# Fitting a minibinder to a TIM barrel protein

A tryptophan on one of the target's helices offers a binder a broad aromatic face, with a leucine one turn away. The target is a xylose isomerase-like TIM barrel domain-containing protein from Phycisphaerae, and the binder is a 65-residue helical miniprotein. All structures and binding effects here are predictions and may be mistaken.

Target sequence: MAIILDPQQHQYLRQGTHEPYAVDAGVSMTQWVDGPTSTGDVERVIVHDRLGHRGDNPDQDAQSWLQSWSQSGWEQFDRLHEQARTVAQSLGAELLLCPNSAGMLSDAVCTLNWVARGGGQQARLMLDPMGWVVESMSRDLPDHLDRIAALCVEMIEHDRVACVLVRSSAGEGMDPVSLGAGDVDPGMLVERLGPLLTRAPEIAVLEETDLGLLEAVEPR

Starting binder: LDADLIHLSYMFISENYEEVINASEDEADDLFDKIYEEHKDYLKESFEKDEVYEVFKAVRDVLRS

That tryptophan is the target's Trp69. In the starting model, the binder touched it with Ile6 and Tyr10 from helix 1 and Val62 from helix 3. Helix 1 also lay against the target's Val109, while the binder's Glu45 paired with the target's Arg139. A script chose the changes, and each candidate was compared with the baseline, the best design up to that point.

## Candidate 1: E15D and L63F

The E15D, L63F variant was predicted to bind far less strongly than the baseline. The binder's Glu15, in helix 1, had rested on the target's Val109, while its Leu63, in helix 3, grazed the target's Trp69. Aspartate shortens the reach and phenylalanine adds bulk, but no reliable pose emerged to show which mattered.

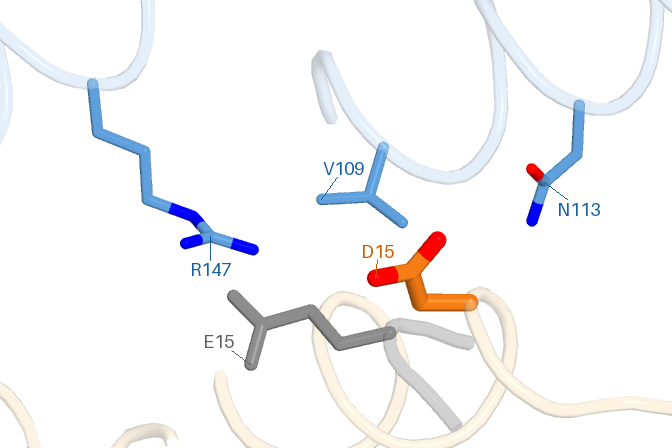
E15D near the target's Val109, Asn113 and Arg147, with the old side chain gray, the new one orange and target residues blue. Only one of the repeated predictions is pictured each time, with dashes for its possible hydrogen bonds; the text counts only contacts that most of the models share.

## Candidate 2: A3L and D4E

Carrying A3L and D4E, the binder was expected to bind worse. Both helix 1 positions had contacted the target's Arg54, Asp4 through a salt bridge. Leucine now lay against the target's Ala62 and Trp65, while glutamate hydrogen-bonded to its Ser136 and sat near its Glu135. Trading an attractive charge pair for a repulsive one may explain the decline. The starting design remained the baseline.

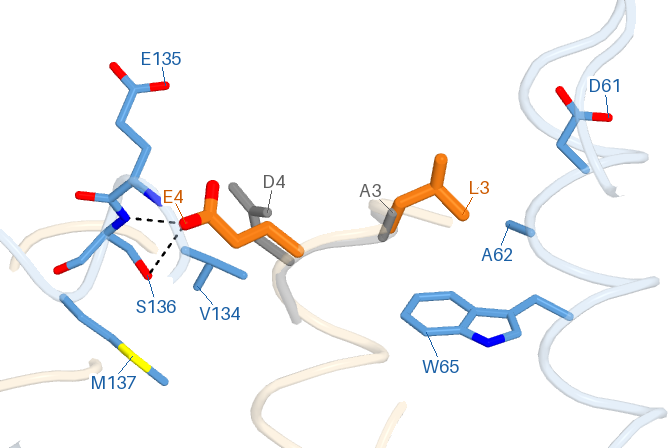
D4E and A3L with the target's Ala62, Trp65, Glu135 and Ser136.

## Candidate 3: L1E and E15L

The L1E, E15L mutant was classed as sharply reducing predicted affinity. The binder's N-terminal Leu1 had touched the target's Gln63, and its Glu15 the target's Val109. Leucine might seem a natural partner for valine, but the variant could not be placed confidently, leaving neither change individually accountable.

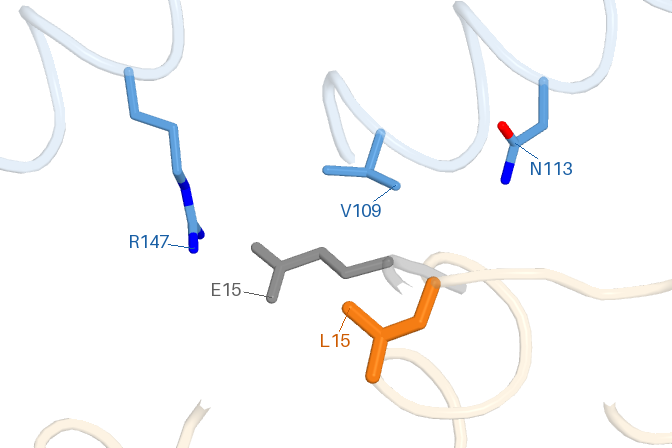
E15L beside the target's Val109, Asn113 and Arg147.

## Candidate 4: I6W and S65L

With I6W and S65L, predicted affinity was badly compromised. The binder's Ile6 had nestled among the target's Ala62, Trp65 and Trp69, while its C-terminal Ser65 brushed the target's Ser70 and Gln71. An indole ring may be too large for the isoleucine's space, although there was no dependable pose to confirm this.

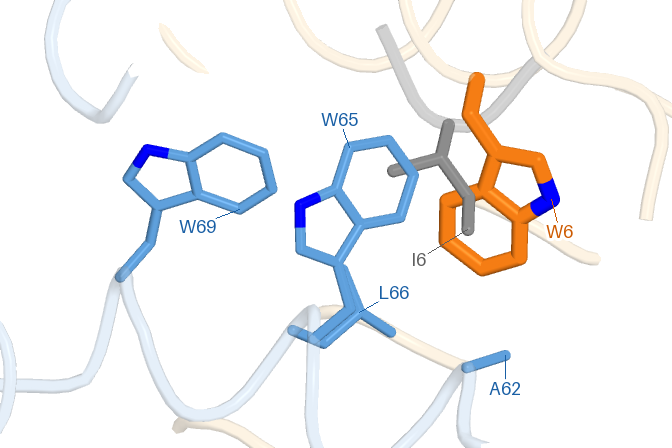
I6W among the target's Ala62, Trp65, Leu66 and Trp69.

## Candidate 5: H7D, E45W and V62I

The variant combining H7D, E45W and V62I was predicted to bind much more weakly. The binder's His7 had touched the target's Arg54, Trp65 and Val134 and hydrogen-bonded to its Ser106 backbone. The binder's Glu45 had paired with the target's Arg139, and its Val62 had fitted against the target's Leu66, Gln67, Trp69 and Ser70. Tryptophan cannot keep that salt bridge, but with three contact points altered and no trustworthy pose, the cause stayed open.

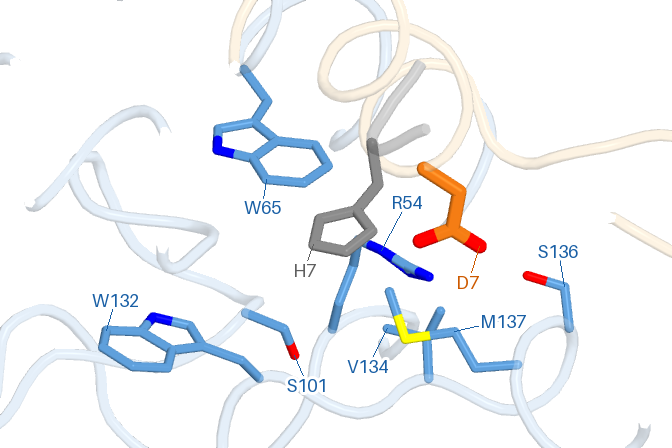
H7D laid onto the earlier design's pose, near the target's Arg54, Trp65, Trp132 and Val134.

## Candidate 6: A3E, Y10K and Y17R

With A3E, Y10K and Y17R, the binder was expected to bind better, and it became the baseline. All three lie in helix 1. Glu3 turned a simple contact with the target's Arg54 into a salt bridge. Tyr10 had touched the target's Trp69 and Cys110, whereas Lys10 lay against Leu66 and Trp69, plausibly using its hydrocarbon stem as a nonpolar surface. Tyr17 had lacked a steady partner, and Arg17 landed near the like charge of the target's Arg117. The gain could not be assigned to one change.

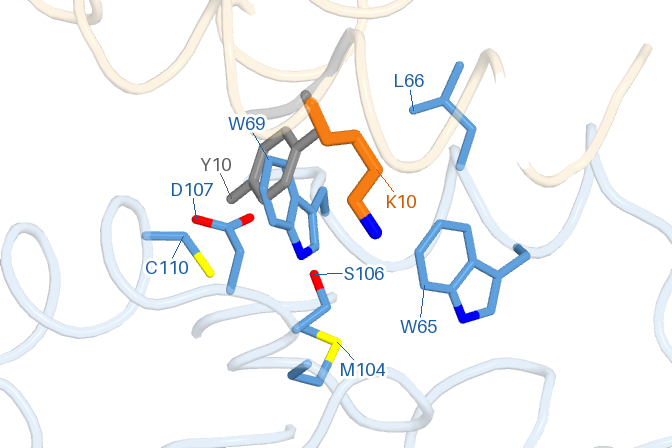
Y10K with the target's Leu66, Trp69, Ser106, Asp107 and Cys110.

## Candidate 7: L1M and A58L

The L1M, A58L mutant was classed as enhancing predicted affinity, and both changes were carried forward. Met1, like the leucine before it, only skimmed the target. In helix 3, Ala58 had scarcely reached the target's Leu66, but leucine settled against both Leu66 and Gln63. This added packing is the likelier explanation, though it was not tested alone. The binder's Asp4 and Lys10 also gained hydrogen bonds to the target's Ser136 and Ser106, respectively.

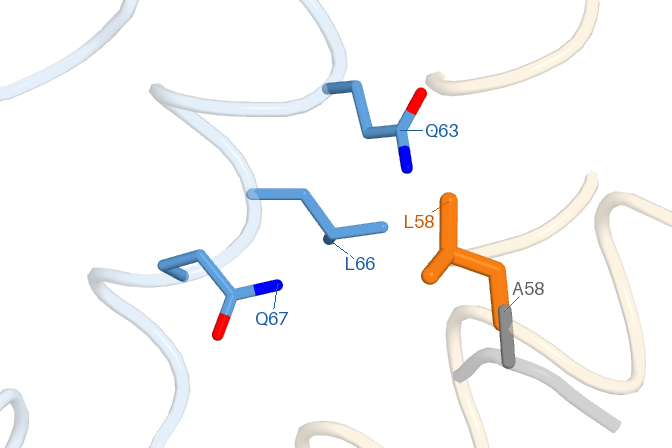
A58L beside the target's Gln63, Leu66 and Gln67.

## Candidate 8: I13L and K44E

Predicted affinity for I13L with K44E fell steeply. Neither binder position, in helices 1 and 2 respectively, held a steady target contact before or after, so direct contacts do not explain the result. An indirect effect is possible: the binder's Asp4 lost its bond to the target's Ser136, and its Lys10 left the target's Leu66 while gaining a salt bridge to Asp107.

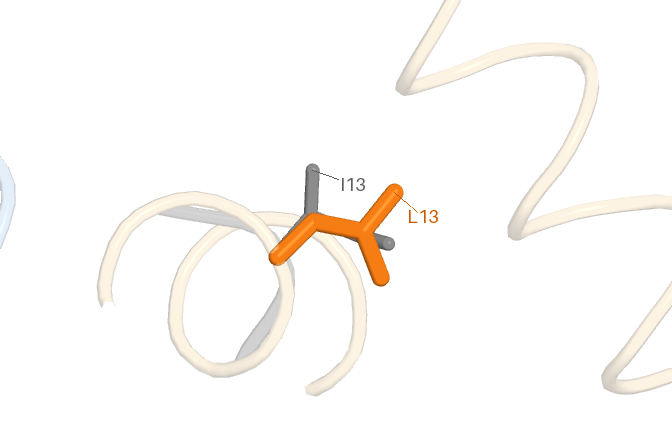
I13L, with no target residue close enough to be drawn.

## Candidate 9: E3A and R17Y

The E3A, R17Y variant was predicted to bind more strongly and became the baseline. Both changes restored starting residues. Glu3 had engaged the target's His53 and Arg54, whereas Ala3 tucked against its Pro58 and made a backbone hydrogen bond to its Asp59. Tyr17 lightly touched the target's Asn113 and removed the like-charge pairing with Arg117. Either that relief or the new fit at position 3 may have helped, and the Arg54 salt bridge was evidently dispensable here.

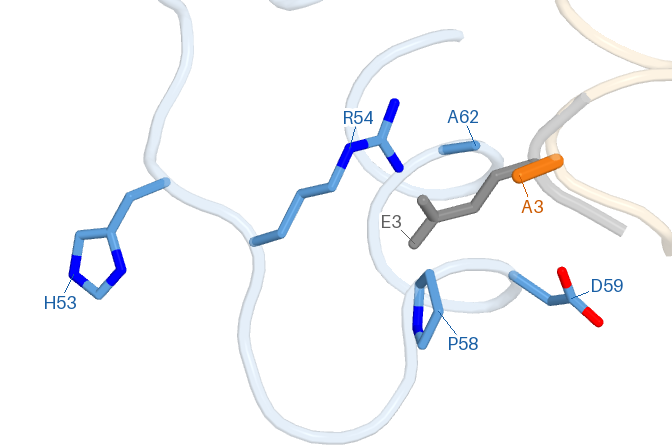
E3A with the target's His53, Arg54, Pro58, Asp59 and Ala62.

## Candidate 10: A3Y and S46N

Carrying A3Y and S46N, the binder was expected to bind far worse. Tyr3 reached the target's Ala62, Trp65 and Ser101 backbone, but gave up alanine's contacts with Pro58 and Asp59. In the loop after helix 2, the binder's Ser46 had hydrogen-bonded to the target's Arg139, and asparagine found no steady partner. The new aromatic contacts apparently did not make up for these losses.

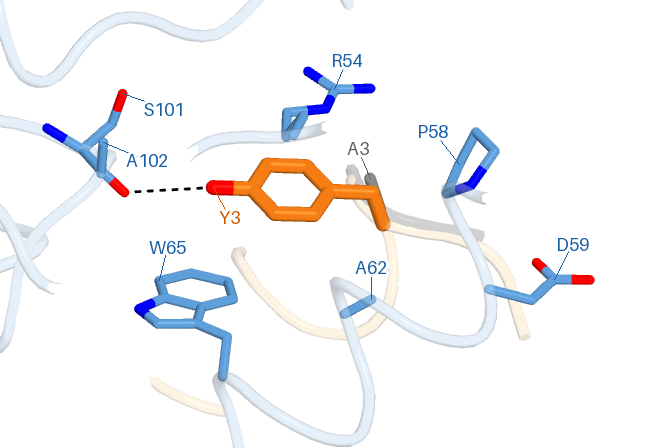
A3Y among the target's Pro58, Asp59, Ala62, Trp65 and Ser101.

## Candidate 11: D4E and S65I

The D4E, S65I mutant was classed as greatly reducing predicted affinity, with no convincing pose. The binder's Asp4 had touched the target's Val134 and bonded to both the side chain and backbone of Ser136. Its Ser65 had shared a backbone hydrogen bond with the target's Gln71. Glutamate at position 4 had now appeared in two poorer candidates, suggesting that length matters there, though it never came alone.

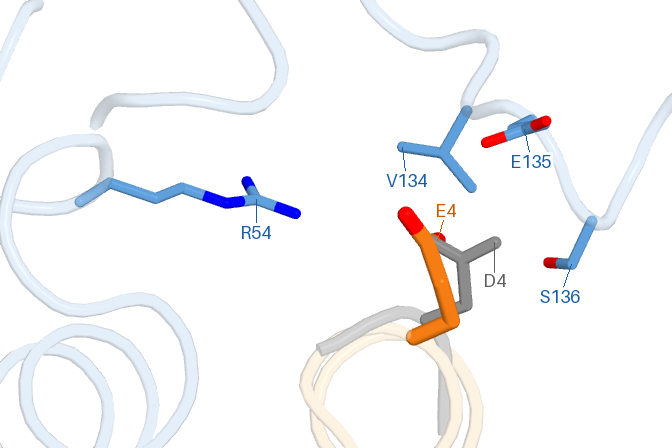
D4E near the target's Arg54, Val134, Glu135 and Ser136.

## Candidate 12: M1H, K10A and L58V

With M1H, K10A and L58V, predicted affinity dropped a long way, and the pose shifted. Ala10 still touched the target's Trp69 but lost lysine's contacts with Leu66 and Ser106. Val58 no longer reached Leu66 either, and position 1 traded faint contacts with the target's Asp59 and Gln63 for one with Glu135. Shortening two side chains around the target's Leu66 probably loosened the fit.

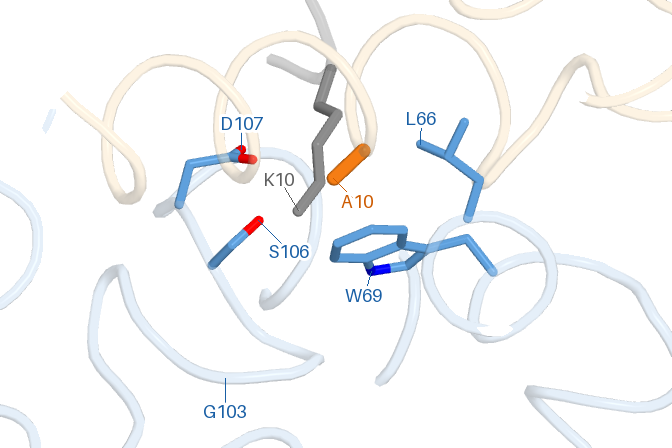
K10A with the target's Leu66, Trp69 and Ser106.

## Candidate 13: D4Y and I6Y

The D4Y, I6Y variant was predicted to bind far less strongly and had no reliable pose. The binder's Asp4 had been bonded to the target's Ser136, and its Ile6 had lain against the target's Ala62, Gln63 and Leu66. Two bulky rings in place of these compact side chains may have kept helix 1 from seating.

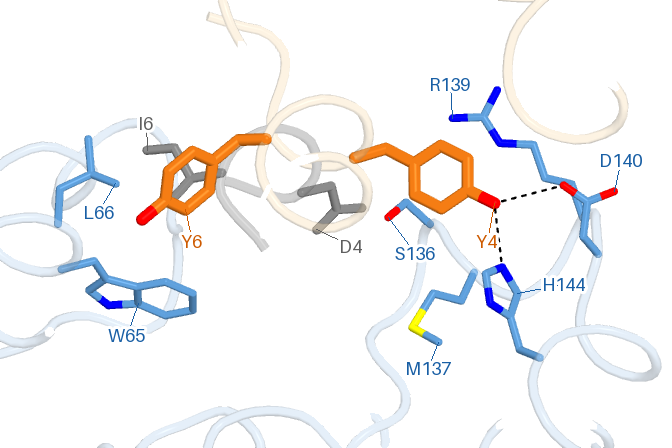
D4Y and I6Y with the target's Trp65, Leu66, Ser136 and Met137.

## Candidate 14: Y42F, L63R and R64P

Bearing Y42F, L63R and R64P, the binder was expected to bind much worse. In helix 2, Phe42 kept tyrosine's contact with the target's His144 but exchanged Asp140 for Asp143. In helix 3, Arg63 lost leucine's packing against the target's Trp69, and Pro64 touched the target's Gln71 without arginine's backbone hydrogen bond. Proline lacks an amide hydrogen and disrupts helices, so damage to the end of helix 3 is a plausible cause.

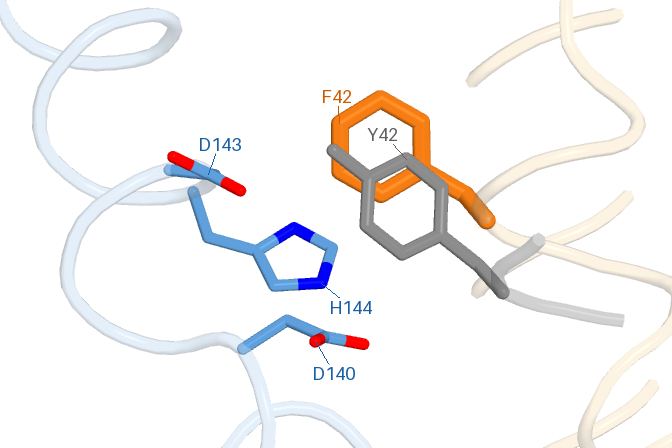
Y42F beside the target's Asp140, Asp143 and His144.

## Candidate 15: M1L, I35T and L58S

The M1L, I35T, L58S mutant was classed as strongly reducing predicted affinity. Position 1 still only brushed the target, and position 35, in helix 2, had no steady contact either way. Small, polar Ser58 hardly reached the target's Leu66, which the binder's Lys10 also left. This again suggests that Leu66 needs covering, although threonine could have disturbed the binder's own fold.

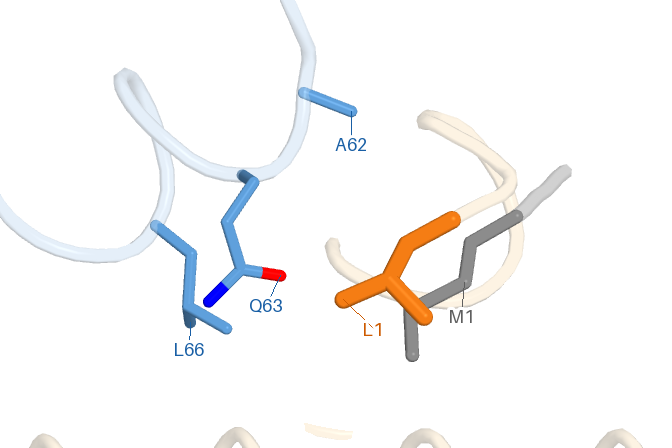
M1L near the target's Ala62, Gln63 and Leu66.

## Candidate 16: I6L and K10S

For I6L with K10S, predicted affinity was severely compromised, and the binder shifted. Position 6 moved from the target's Ala62, Gln63 and Leu66 to its Trp65 and Trp69. Ser10 retained lysine's Trp69 contact and Ser106 hydrogen bond but lost Leu66, so that bond was not enough. The binder's Glu45 also ended up near the like charges of the target's Asp140 and Asp143.

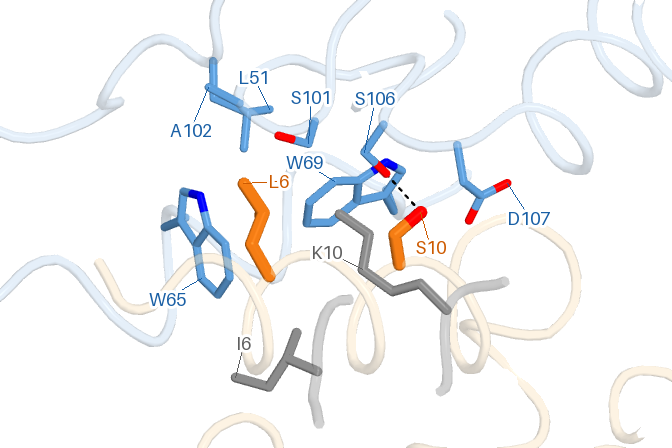
K10S and I6L with the target's Trp65, Trp69, Ser106 and Asp107.

## Candidate 17: K10L and S65H

The K10L, S65H variant was predicted to bind much more weakly. Leu10 touched the target's Trp69 but lost Leu66 and the Ser106 hydrogen bond. The binder's His65 only grazed the target, without serine's backbone bond to Gln71. Lysine's combination of a long stem and polar tip may be what suits position 10, though the terminal change could share the blame.

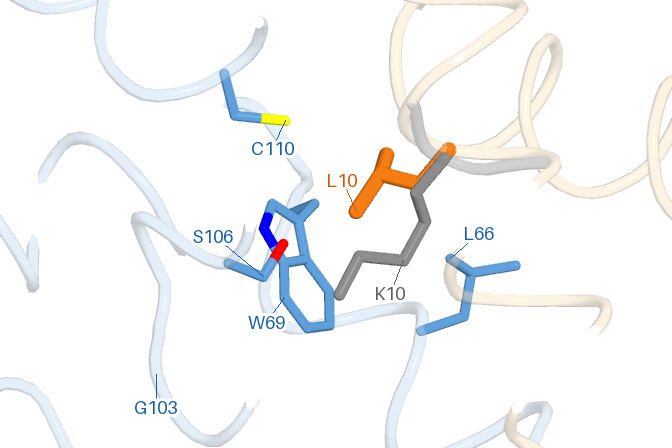
K10L among the target's Leu66, Trp69, Ser106 and Cys110.

## What this target wants

The best design was candidate 9, predicted to bind far better than the start and modelled with a confident interface. It differed from the start only by L1M, Y10K and A58L.

Final binder: MDADLIHLSKMFISENYEEVINASEDEADDLFDKIYEEHKDYLKESFEKDEVYEVFKLVRDVLRS

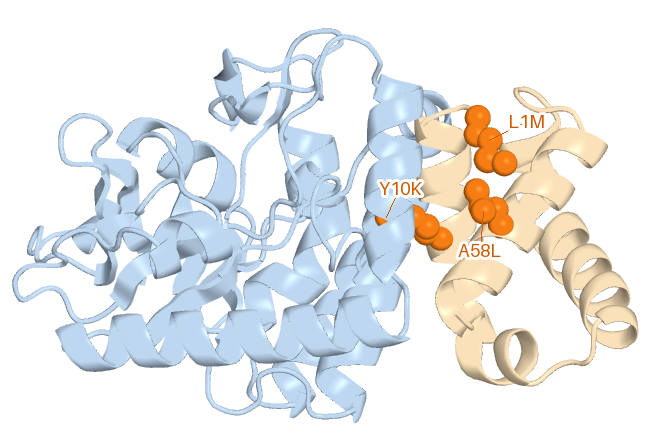
The final complex, with the target pale blue, the binder pale orange and side chains that differ from the start as orange spheres.

The predictions favor close cover of the target's Leu66 and Trp69, supplied by aliphatic side chains at binder positions 6, 58, 59, 62 and 63. At position 10 they favor lysine, which touched both residues and hydrogen-bonded to the target's Ser106.

Along helix 1, they favor a small Ala3 against the target's Pro58, a short Asp4 bonding to its Ser136, and His7 bonding to its Trp132 backbone. The binder's Met11, Ser14 and Glu15 gathered around the target's Val109, with Glu15 also pairing with Arg147. Further along, the binder's aromatic Tyr42 met the target's His144, its acidic Glu45 and small polar Ser46 held Arg139, and its C-terminal backbone bonded to Gln71.

Changes always came in groups, so individual preferences remain inferences. With that limit, the predictions argue against large rings at binder positions 3, 4 and 6, shorter side chains at 10 and 58, proline at 64, and a positive charge facing the target's Arg117.